# Minibinder design against a Pezizomycotina thiamine-binding protein domain-containing protein

The target is a thiamine-binding protein domain-containing protein from Pezizomycotina.

Target sequence: MATGTTPAACIADFCLIPMGIGSPSVTPYIAEVQKLLEQCEGITFTMHSFGTTVEGSWDAVTKAIGRAHESMHENGVPRVHSSIRIGTRTDKPQTAQDKVDSVRKYLAESEGKSESSAK

Starting binder: GARERLRAIFYGGDFEALERVLAAFWRVAEERGVPLDRLNYDVYEFFKYVVEESDDEEVLEALLRVAESGDEEALERLYDAYDEWLAMVQ

The two are predicted to dock like this:
Amino acid sequence: MATGTTPAACIADFCLIPMGIGSPSVTPYIAEVQKLLEQCEGITFTMHSFGTTVEGSWDAVTKAIGRAHESMHENGVPRVHSSIRIGTRTDKPQTAQDKVDSVRKYLAESEGKSESSAK
Amino acid sequence: GARERLRAIFYGGDFEALERVLAAFWRVAEERGVPLDRLNYDVYEFFKYVVEESDDEEVLEALLRVAESGDEEALERLYDAYDEWLAMVQ
């Protein structure tokens, strides 16, 4: 059984929750995760109170999430929970110029013509 | 409305507001003798439920008041709603 490649385009939203720390003071642990994520190659991210949105390849995204768990454990957190929502896609246009050209082409092609699919 | 302001707080990265509400819940939980080892997880899930799902405007307003100022009357209402929610999802 052959294993395939993983998706090149991936977006995830993950929420790390440190448990067993005996305190509501989660922000220092989250700050260390932010420092880690700034060093991760191949991703972009936006951090907020309910979690972090991260984009990159499947491998880069899932590795970054795993490293975030390790960061908390290395800082003494005995148990870390994360809720993860992850999505992939292959249908996104490549550039802003391609988007403009694609809209113009679509409008020209759809005049006086019908598709077999629902449209 | 209260949902839009809450989204600005929690999706805008206001960690001071997040910790204010967490600390308030820890204080009440300690007073009531509730086990604390899952508290961060349960409270995070409740906050997300309120901001994203709840139709109860009183609970939305209570969360907003605690997040903005630590309002004690709002906290009592909010914690009671949390207890009811927790019993429902557990």

Every structure and binding outcome here comes from prediction, and none has been measured.

## 1. E52N

The predicted effect of E52N is neutral, so the starting design remains the baseline. Position 52 is in the binder's third helix, where neither glutamate nor asparagine holds a steady contact with the target. The negative charge removed here appears to contribute little.

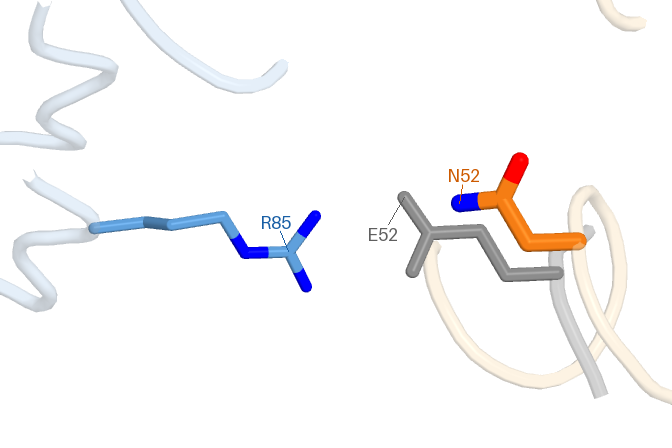
E52N near target Arg85, with the old side chain in gray, the new one in orange and the target in blue. In every panel, a dashed line is a polar contact in that particular model; the discussion ignores those that don't recur across predictions.

## 2. F47L

F47L has a positive predicted effect and enters the baseline. Binder Phe47, in the third helix, rests against Phe50 in a target loop, and leucine keeps that contact. An aromatic pairing is therefore not required. The smaller hydrophobic side chain may fit more easily beside the target's ring, although the contacts alone do not explain the gain.

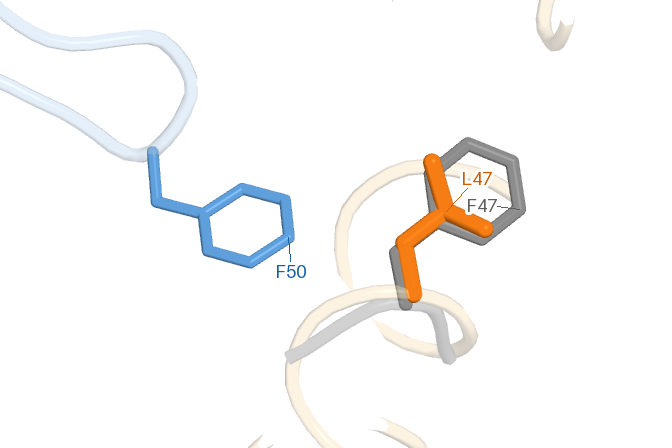
F47L and target Phe50.

## 3. F10L+L47F

For F10L+L47F, the predicted effect is strongly negative, and both substitutions are dropped. In the baseline, Phe10 in the binder's first helix lies against target Ser49 and Phe50 and forms a backbone-to-backbone hydrogen bond with Ser49, while binder Leu47 also meets Phe50. The variant cannot be placed reliably on the target, so its contacts are unknown.

L47F undoes round 2 and may account for part of the loss. However, the starting design does dock with Phe47 and differs from this variant only at position 10, which points to the loss of Phe10 as the larger problem.

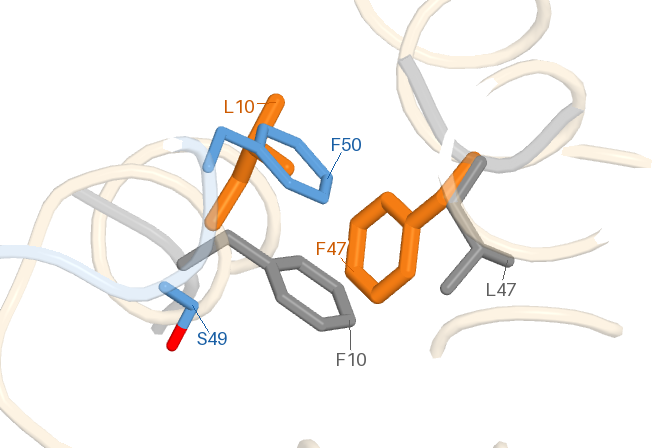
F10L+L47F with target Ser49 and Phe50, the variant overlaid on the earlier design's pose.

## 4. Y41E

The predicted effect of Y41E is negative, leaving the baseline unchanged. Tyr41, in the binder's third helix, covers Ile17, Met19 and His81 on the target's strands. Glutamate reaches the same residues, but brings a carboxylate to a largely nonpolar patch. The likely cost is that of pulling a charged group partly out of water.

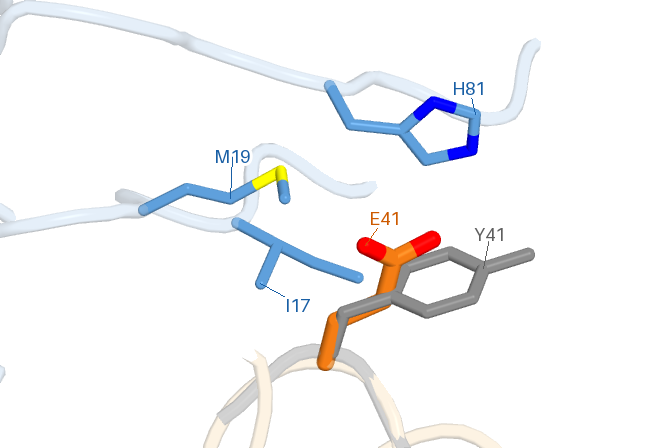
Y41E with target Ile17, Met19 and His81.

## 5. F10Q

With F10Q the predicted effect is negative, and the binder keeps Phe10. Glutamine retains the backbone hydrogen bonding to target Ser49 and still touches Phe50, but no longer packs against Ser49. Next door, binder Tyr11 loses its contact with Phe50. A new hydrogen bond from binder Lys48 to target Ser83 does not make up the difference. Backbone bonding alone seems insufficient here, and the broad phenyl ring probably helps seat this target loop.

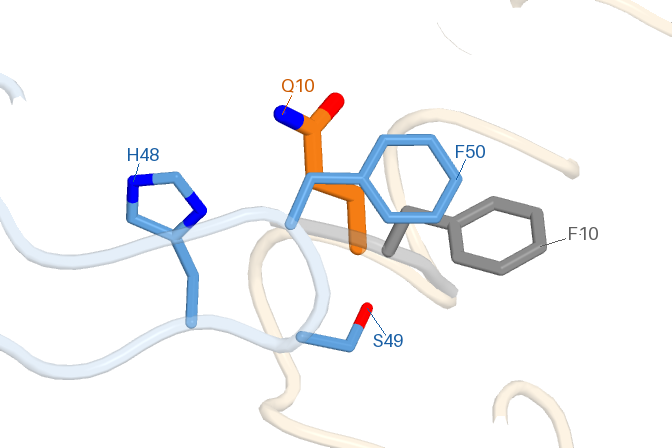
F10Q with target His48, Ser49 and Phe50, the old binder overlaid on the new pose.

## 6. V51Y

V51Y is neutral in its predicted effect and is not carried forward. Both valine and tyrosine at this position in the binder's third helix lie against target Phe50. There is evidently room for a much larger side chain, but the extra bulk finds no new partner.

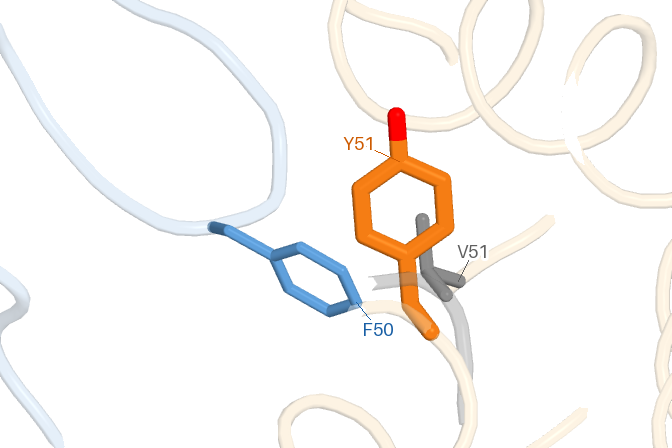
V51Y and target Phe50.

## 7. Y41S

Y41S produces a large negative predicted effect, so Tyr41 stays. Where the binder's tyrosine spans target Ile17, Met19 and His81, serine only grazes Ile17. It is probably too short to cover the patch. The loss exceeds that of glutamate in round 4, which at least keeps the packing, suggesting that filling this space matters.

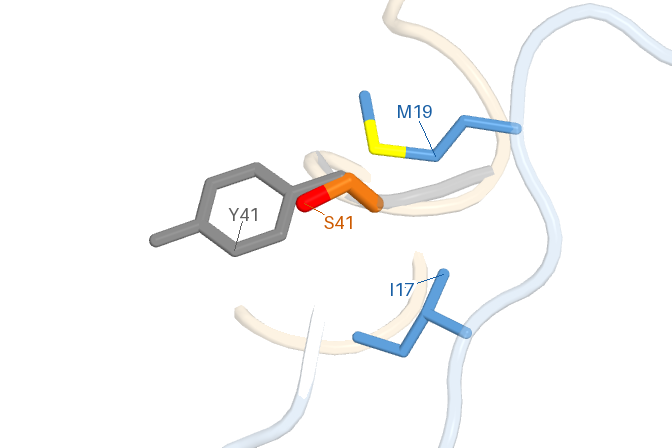
Y41S with target Ile17 and Met19, the old binder overlaid on the new pose.

## 8. A23L

The predicted effect is negative for A23L, and the baseline holds. Ala23, in the binder's second helix, touches Pro24 in a target loop, and leucine does the same. The unchanged contact offers no direct explanation. One possibility is that the larger side chain crowds the rigid proline ring.

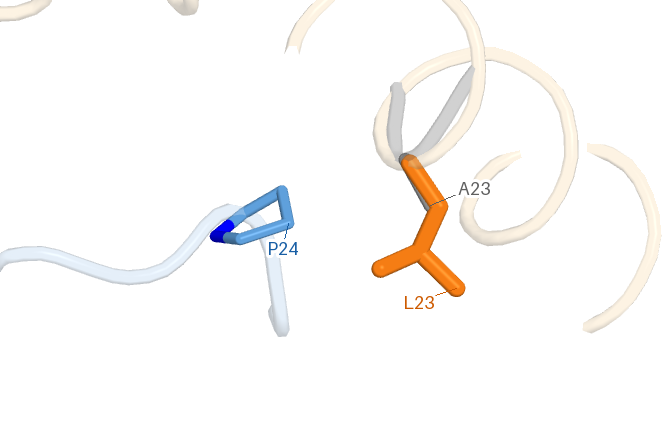
A23L and target Pro24, the old binder overlaid on the new pose.

## 9. R38E

R38E has a strongly positive predicted effect and joins F47L in the baseline. Arg38, in the binder's third helix, sits close to Arg79 on a target strand, putting like charges together. Glutamate forms a salt bridge with that same arginine. The size of the gain probably reflects a double benefit, since one substitution removes a repulsion and supplies an attraction.

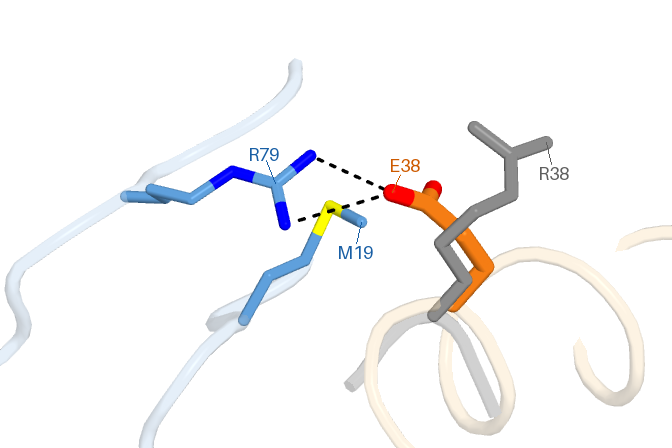
R38E with target Met19 and Arg79.

## 10. E19N

For E19N the predicted effect is negative, so Glu19 is retained in the binder's second helix. Glutamate hydrogen-bonds to target Ser25 and Thr27, including the Thr27 backbone, and also lies against Ser25. Asparagine keeps only a hydrogen bond to Thr27. Being shorter and uncharged, it is likely less able to reach and accept bonds from the hydroxyl and backbone groups at the start of this target helix.

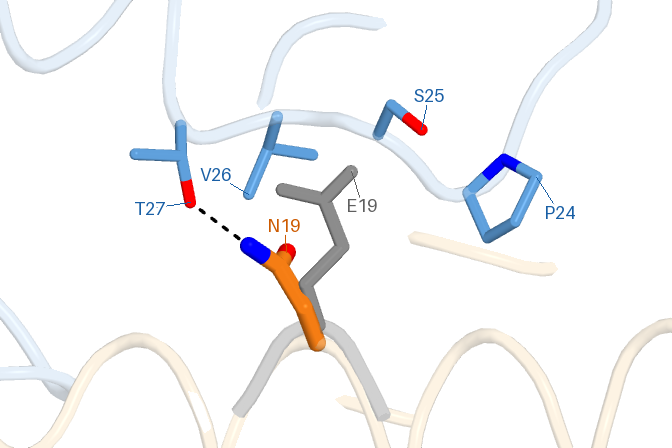
E19N with target Pro24, Ser25, Val26 and Thr27.

## 11. A23S

A23S gives a neutral predicted effect, and the baseline keeps alanine. The binder's serine touches target Pro24 just as alanine does, and its hydroxyl gains no bond to the target. Together with round 8, this suggests that small size matters more than polarity at position 23.

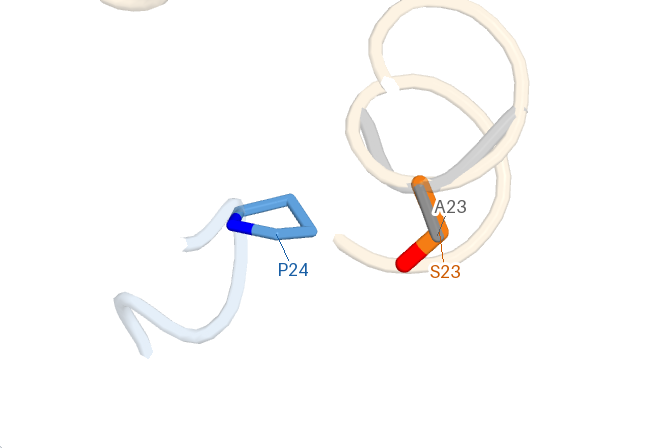
A23S and target Pro24.

## 12. D14E+Y41L

The predicted effect of D14E+Y41L is positive, and both substitutions pass into the baseline. Asp14, in the loop between the binder's first and second helices, has only marginal contact with target Ser49, whereas Glu14 makes a backbone hydrogen bond to it. Binder Leu41 takes over the tyrosine's packing on target Met19 and His81, so a nonpolar side chain can cover this patch without a ring.

The gain comes despite some losses. Binder Phe10 gives up a backbone hydrogen bond to Ser49, though their backbone-to-backbone bond persists, and binder Glu19 loses its packing on target Ser25 and its bond to the Thr27 backbone. Neither substitution is tested alone, so the credit belongs to the pair.

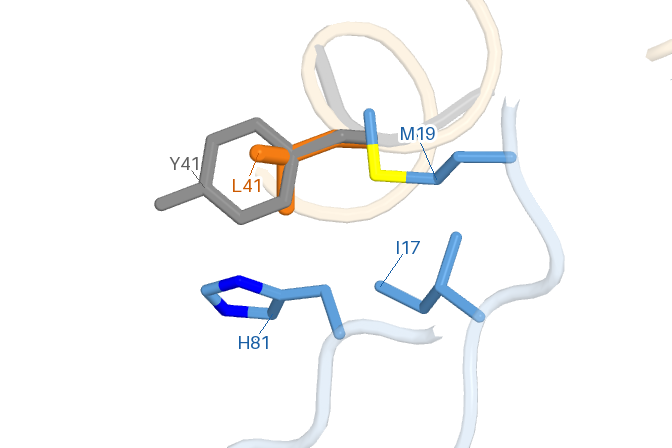
The Y41L substitution with target Ile17, Met19 and His81, the old binder overlaid on the new pose.

## 13. E38I

E38I is negative in its predicted effect, and Glu38 remains. The binder trades its salt bridge with target Arg79 for a hydrophobic contact with Met19. Elsewhere, binder Glu45 gains a hydrogen bond to target Ser83, while binder Asn40 loses one to the backbone of target Ser23. Because isoleucine also avoids the original charge repulsion, the result suggests that the salt bridge has value of its own.

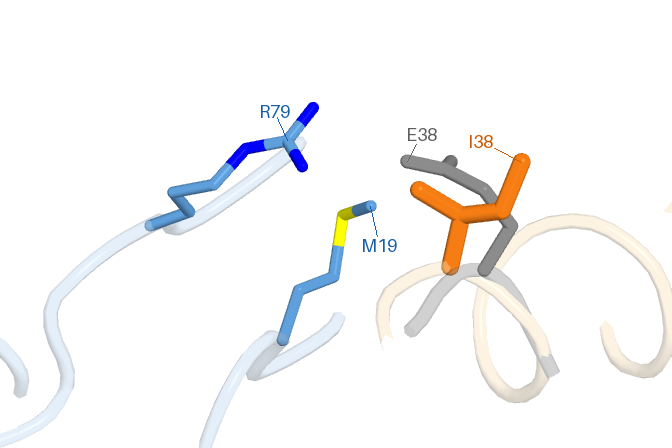
E38I with target Met19 and Arg79.

## 14. L41E

With L41E, the predicted effect is negative and the baseline keeps leucine. The binder's glutamate preserves the packing on target Met19 and His81, and adds contact with Ile17, a salt bridge to Arg79 and a hydrogen bond to His81. These additions do not translate into a better design. As in round 4, partly burying a charge may cost more than it returns, particularly now that binder Glu38 already pairs with Arg79.

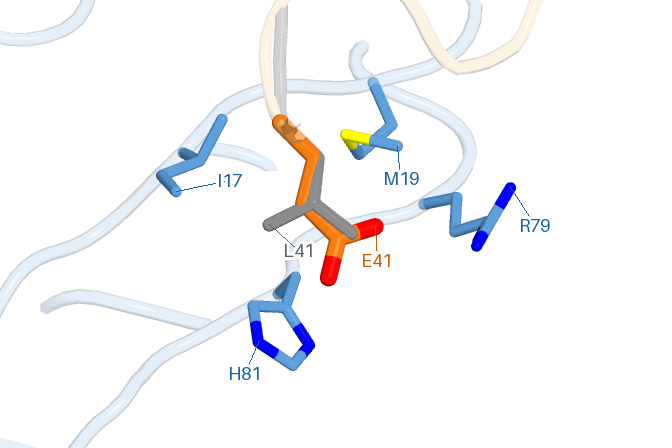
L41E with target Ile17, Met19, Arg79 and His81.

## 15. E4N

The predicted effect of E4N is neutral, and the substitution is left out. Position 4 lies near the beginning of the binder's first helix and has no lasting contact with the target as either residue. Like position 52, it appears to sit outside the working interface.

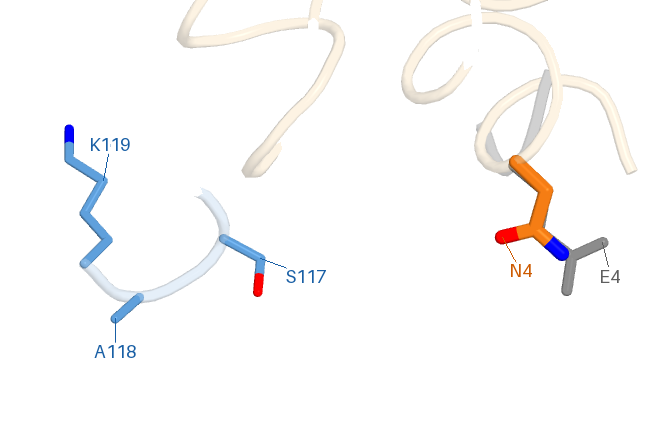
E4N near target Ser117, Ala118 and Lys119.

## 16. F10V

F10V has a strongly negative predicted effect, so Phe10 is kept. Valine maintains backbone hydrogen bonding to target Ser49 and contact with Phe50. As with glutamine, however, the packing on Ser49 disappears and binder Tyr11 parts from Phe50. New contacts from binder Glu19, Ala23 and Tyr44 to target Ser25, Pro24 and Phe50, respectively, do not compensate. Valine probably cannot fill the space left by the ring, and its branching close to the backbone is also less suited to a helix.

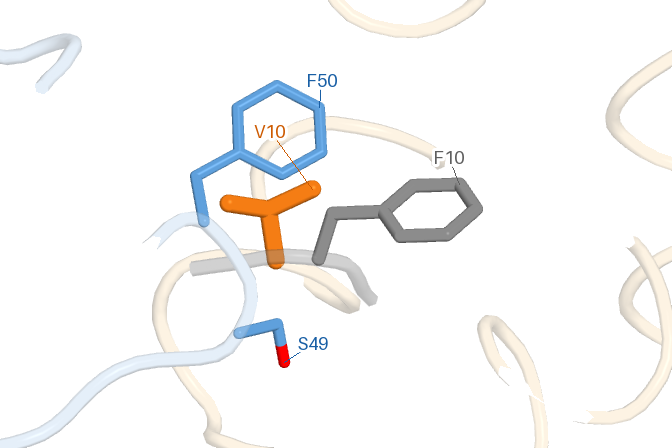
F10V with target Ser49 and Phe50, the old binder overlaid on the new pose.

## 17. L22F

For L22F the predicted effect is large and negative, and the substitution is discarded. Leu22, in the binder's second helix, rests against target Val26. Phenylalanine touches both Val26 and Pro24, and binder Glu19 regains packing and a hydrogen bond with target Ser25. Meanwhile, binder Phe10 loses its packing on target Ser49. The bulkier ring may shift the binder enough to loosen that contact, which is also lost with F10Q and F10V.

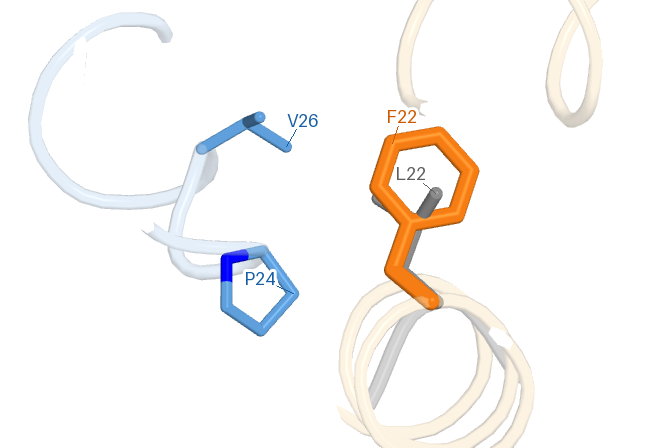
L22F with target Pro24 and Val26.

## Final design

The best design is the baseline from round 12, carrying D14E+R38E+Y41L+F47L. Its predicted gain over the starting binder is large, and its interface is modelled with confidence.

Final binder: GARERLRAIFYGGEFEALERVLAAFWRVAEERGVPLDELNLDVYEFLKYVVEESDDEEVLEALLRVAESGDEEALERLYDAYDEWLAMVQ

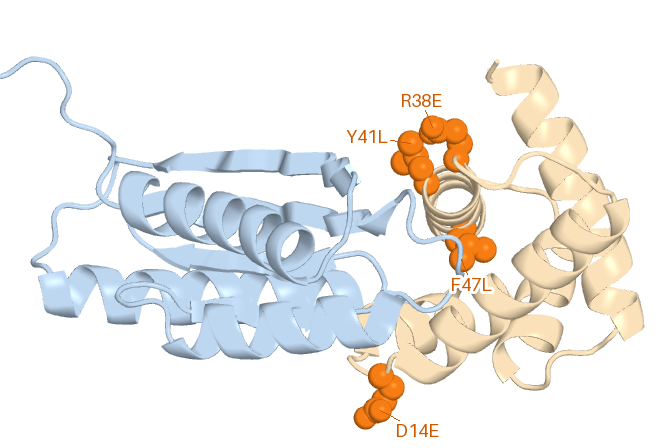
The final complex, with the target in pale blue, the binder in pale orange and the side chains that differ from the start as orange spheres.

## What the target wants from a binder

Around target Ser49 and Phe50, the predictions favor phenylalanine at binder position 10, combining backbone hydrogen bonding with broad packing. Every variant that replaces it fares worse. Binder Tyr11, Leu47, Lys48 and Val51 also surround Phe50, with leucine preferred to phenylalanine at 47 and tyrosine tolerated at 51. Binder Glu14, Phe15 and Leu18 complete the contact with Ser49.

On the target's strands, the predictions favor an acid at binder position 38 to pair with Arg79, and a sizeable, uncharged side chain such as leucine or tyrosine at 41 to cover Met19 and His81. Binder Tyr44 covers target Cys15 and Ile17, and Asn40 bonds to the backbone of target Pro18 and Ser23, although neither position is varied here.

Along target residues 22 to 27, the favored binder has glutamate at 19 to bond with Thr27, leucine at 22 against Val26, and a small residue at 23. Its Trp26, also untested, lies over target Gly22, Ser23 and Pro24.

The predictions argue against a positive charge at binder position 38, an acidic or very small side chain at 41, a shorter amide at 19, and added bulk at 22 or 23. Extra contacts do not reliably help when they come with a partly buried charge or with looser packing at Phe10.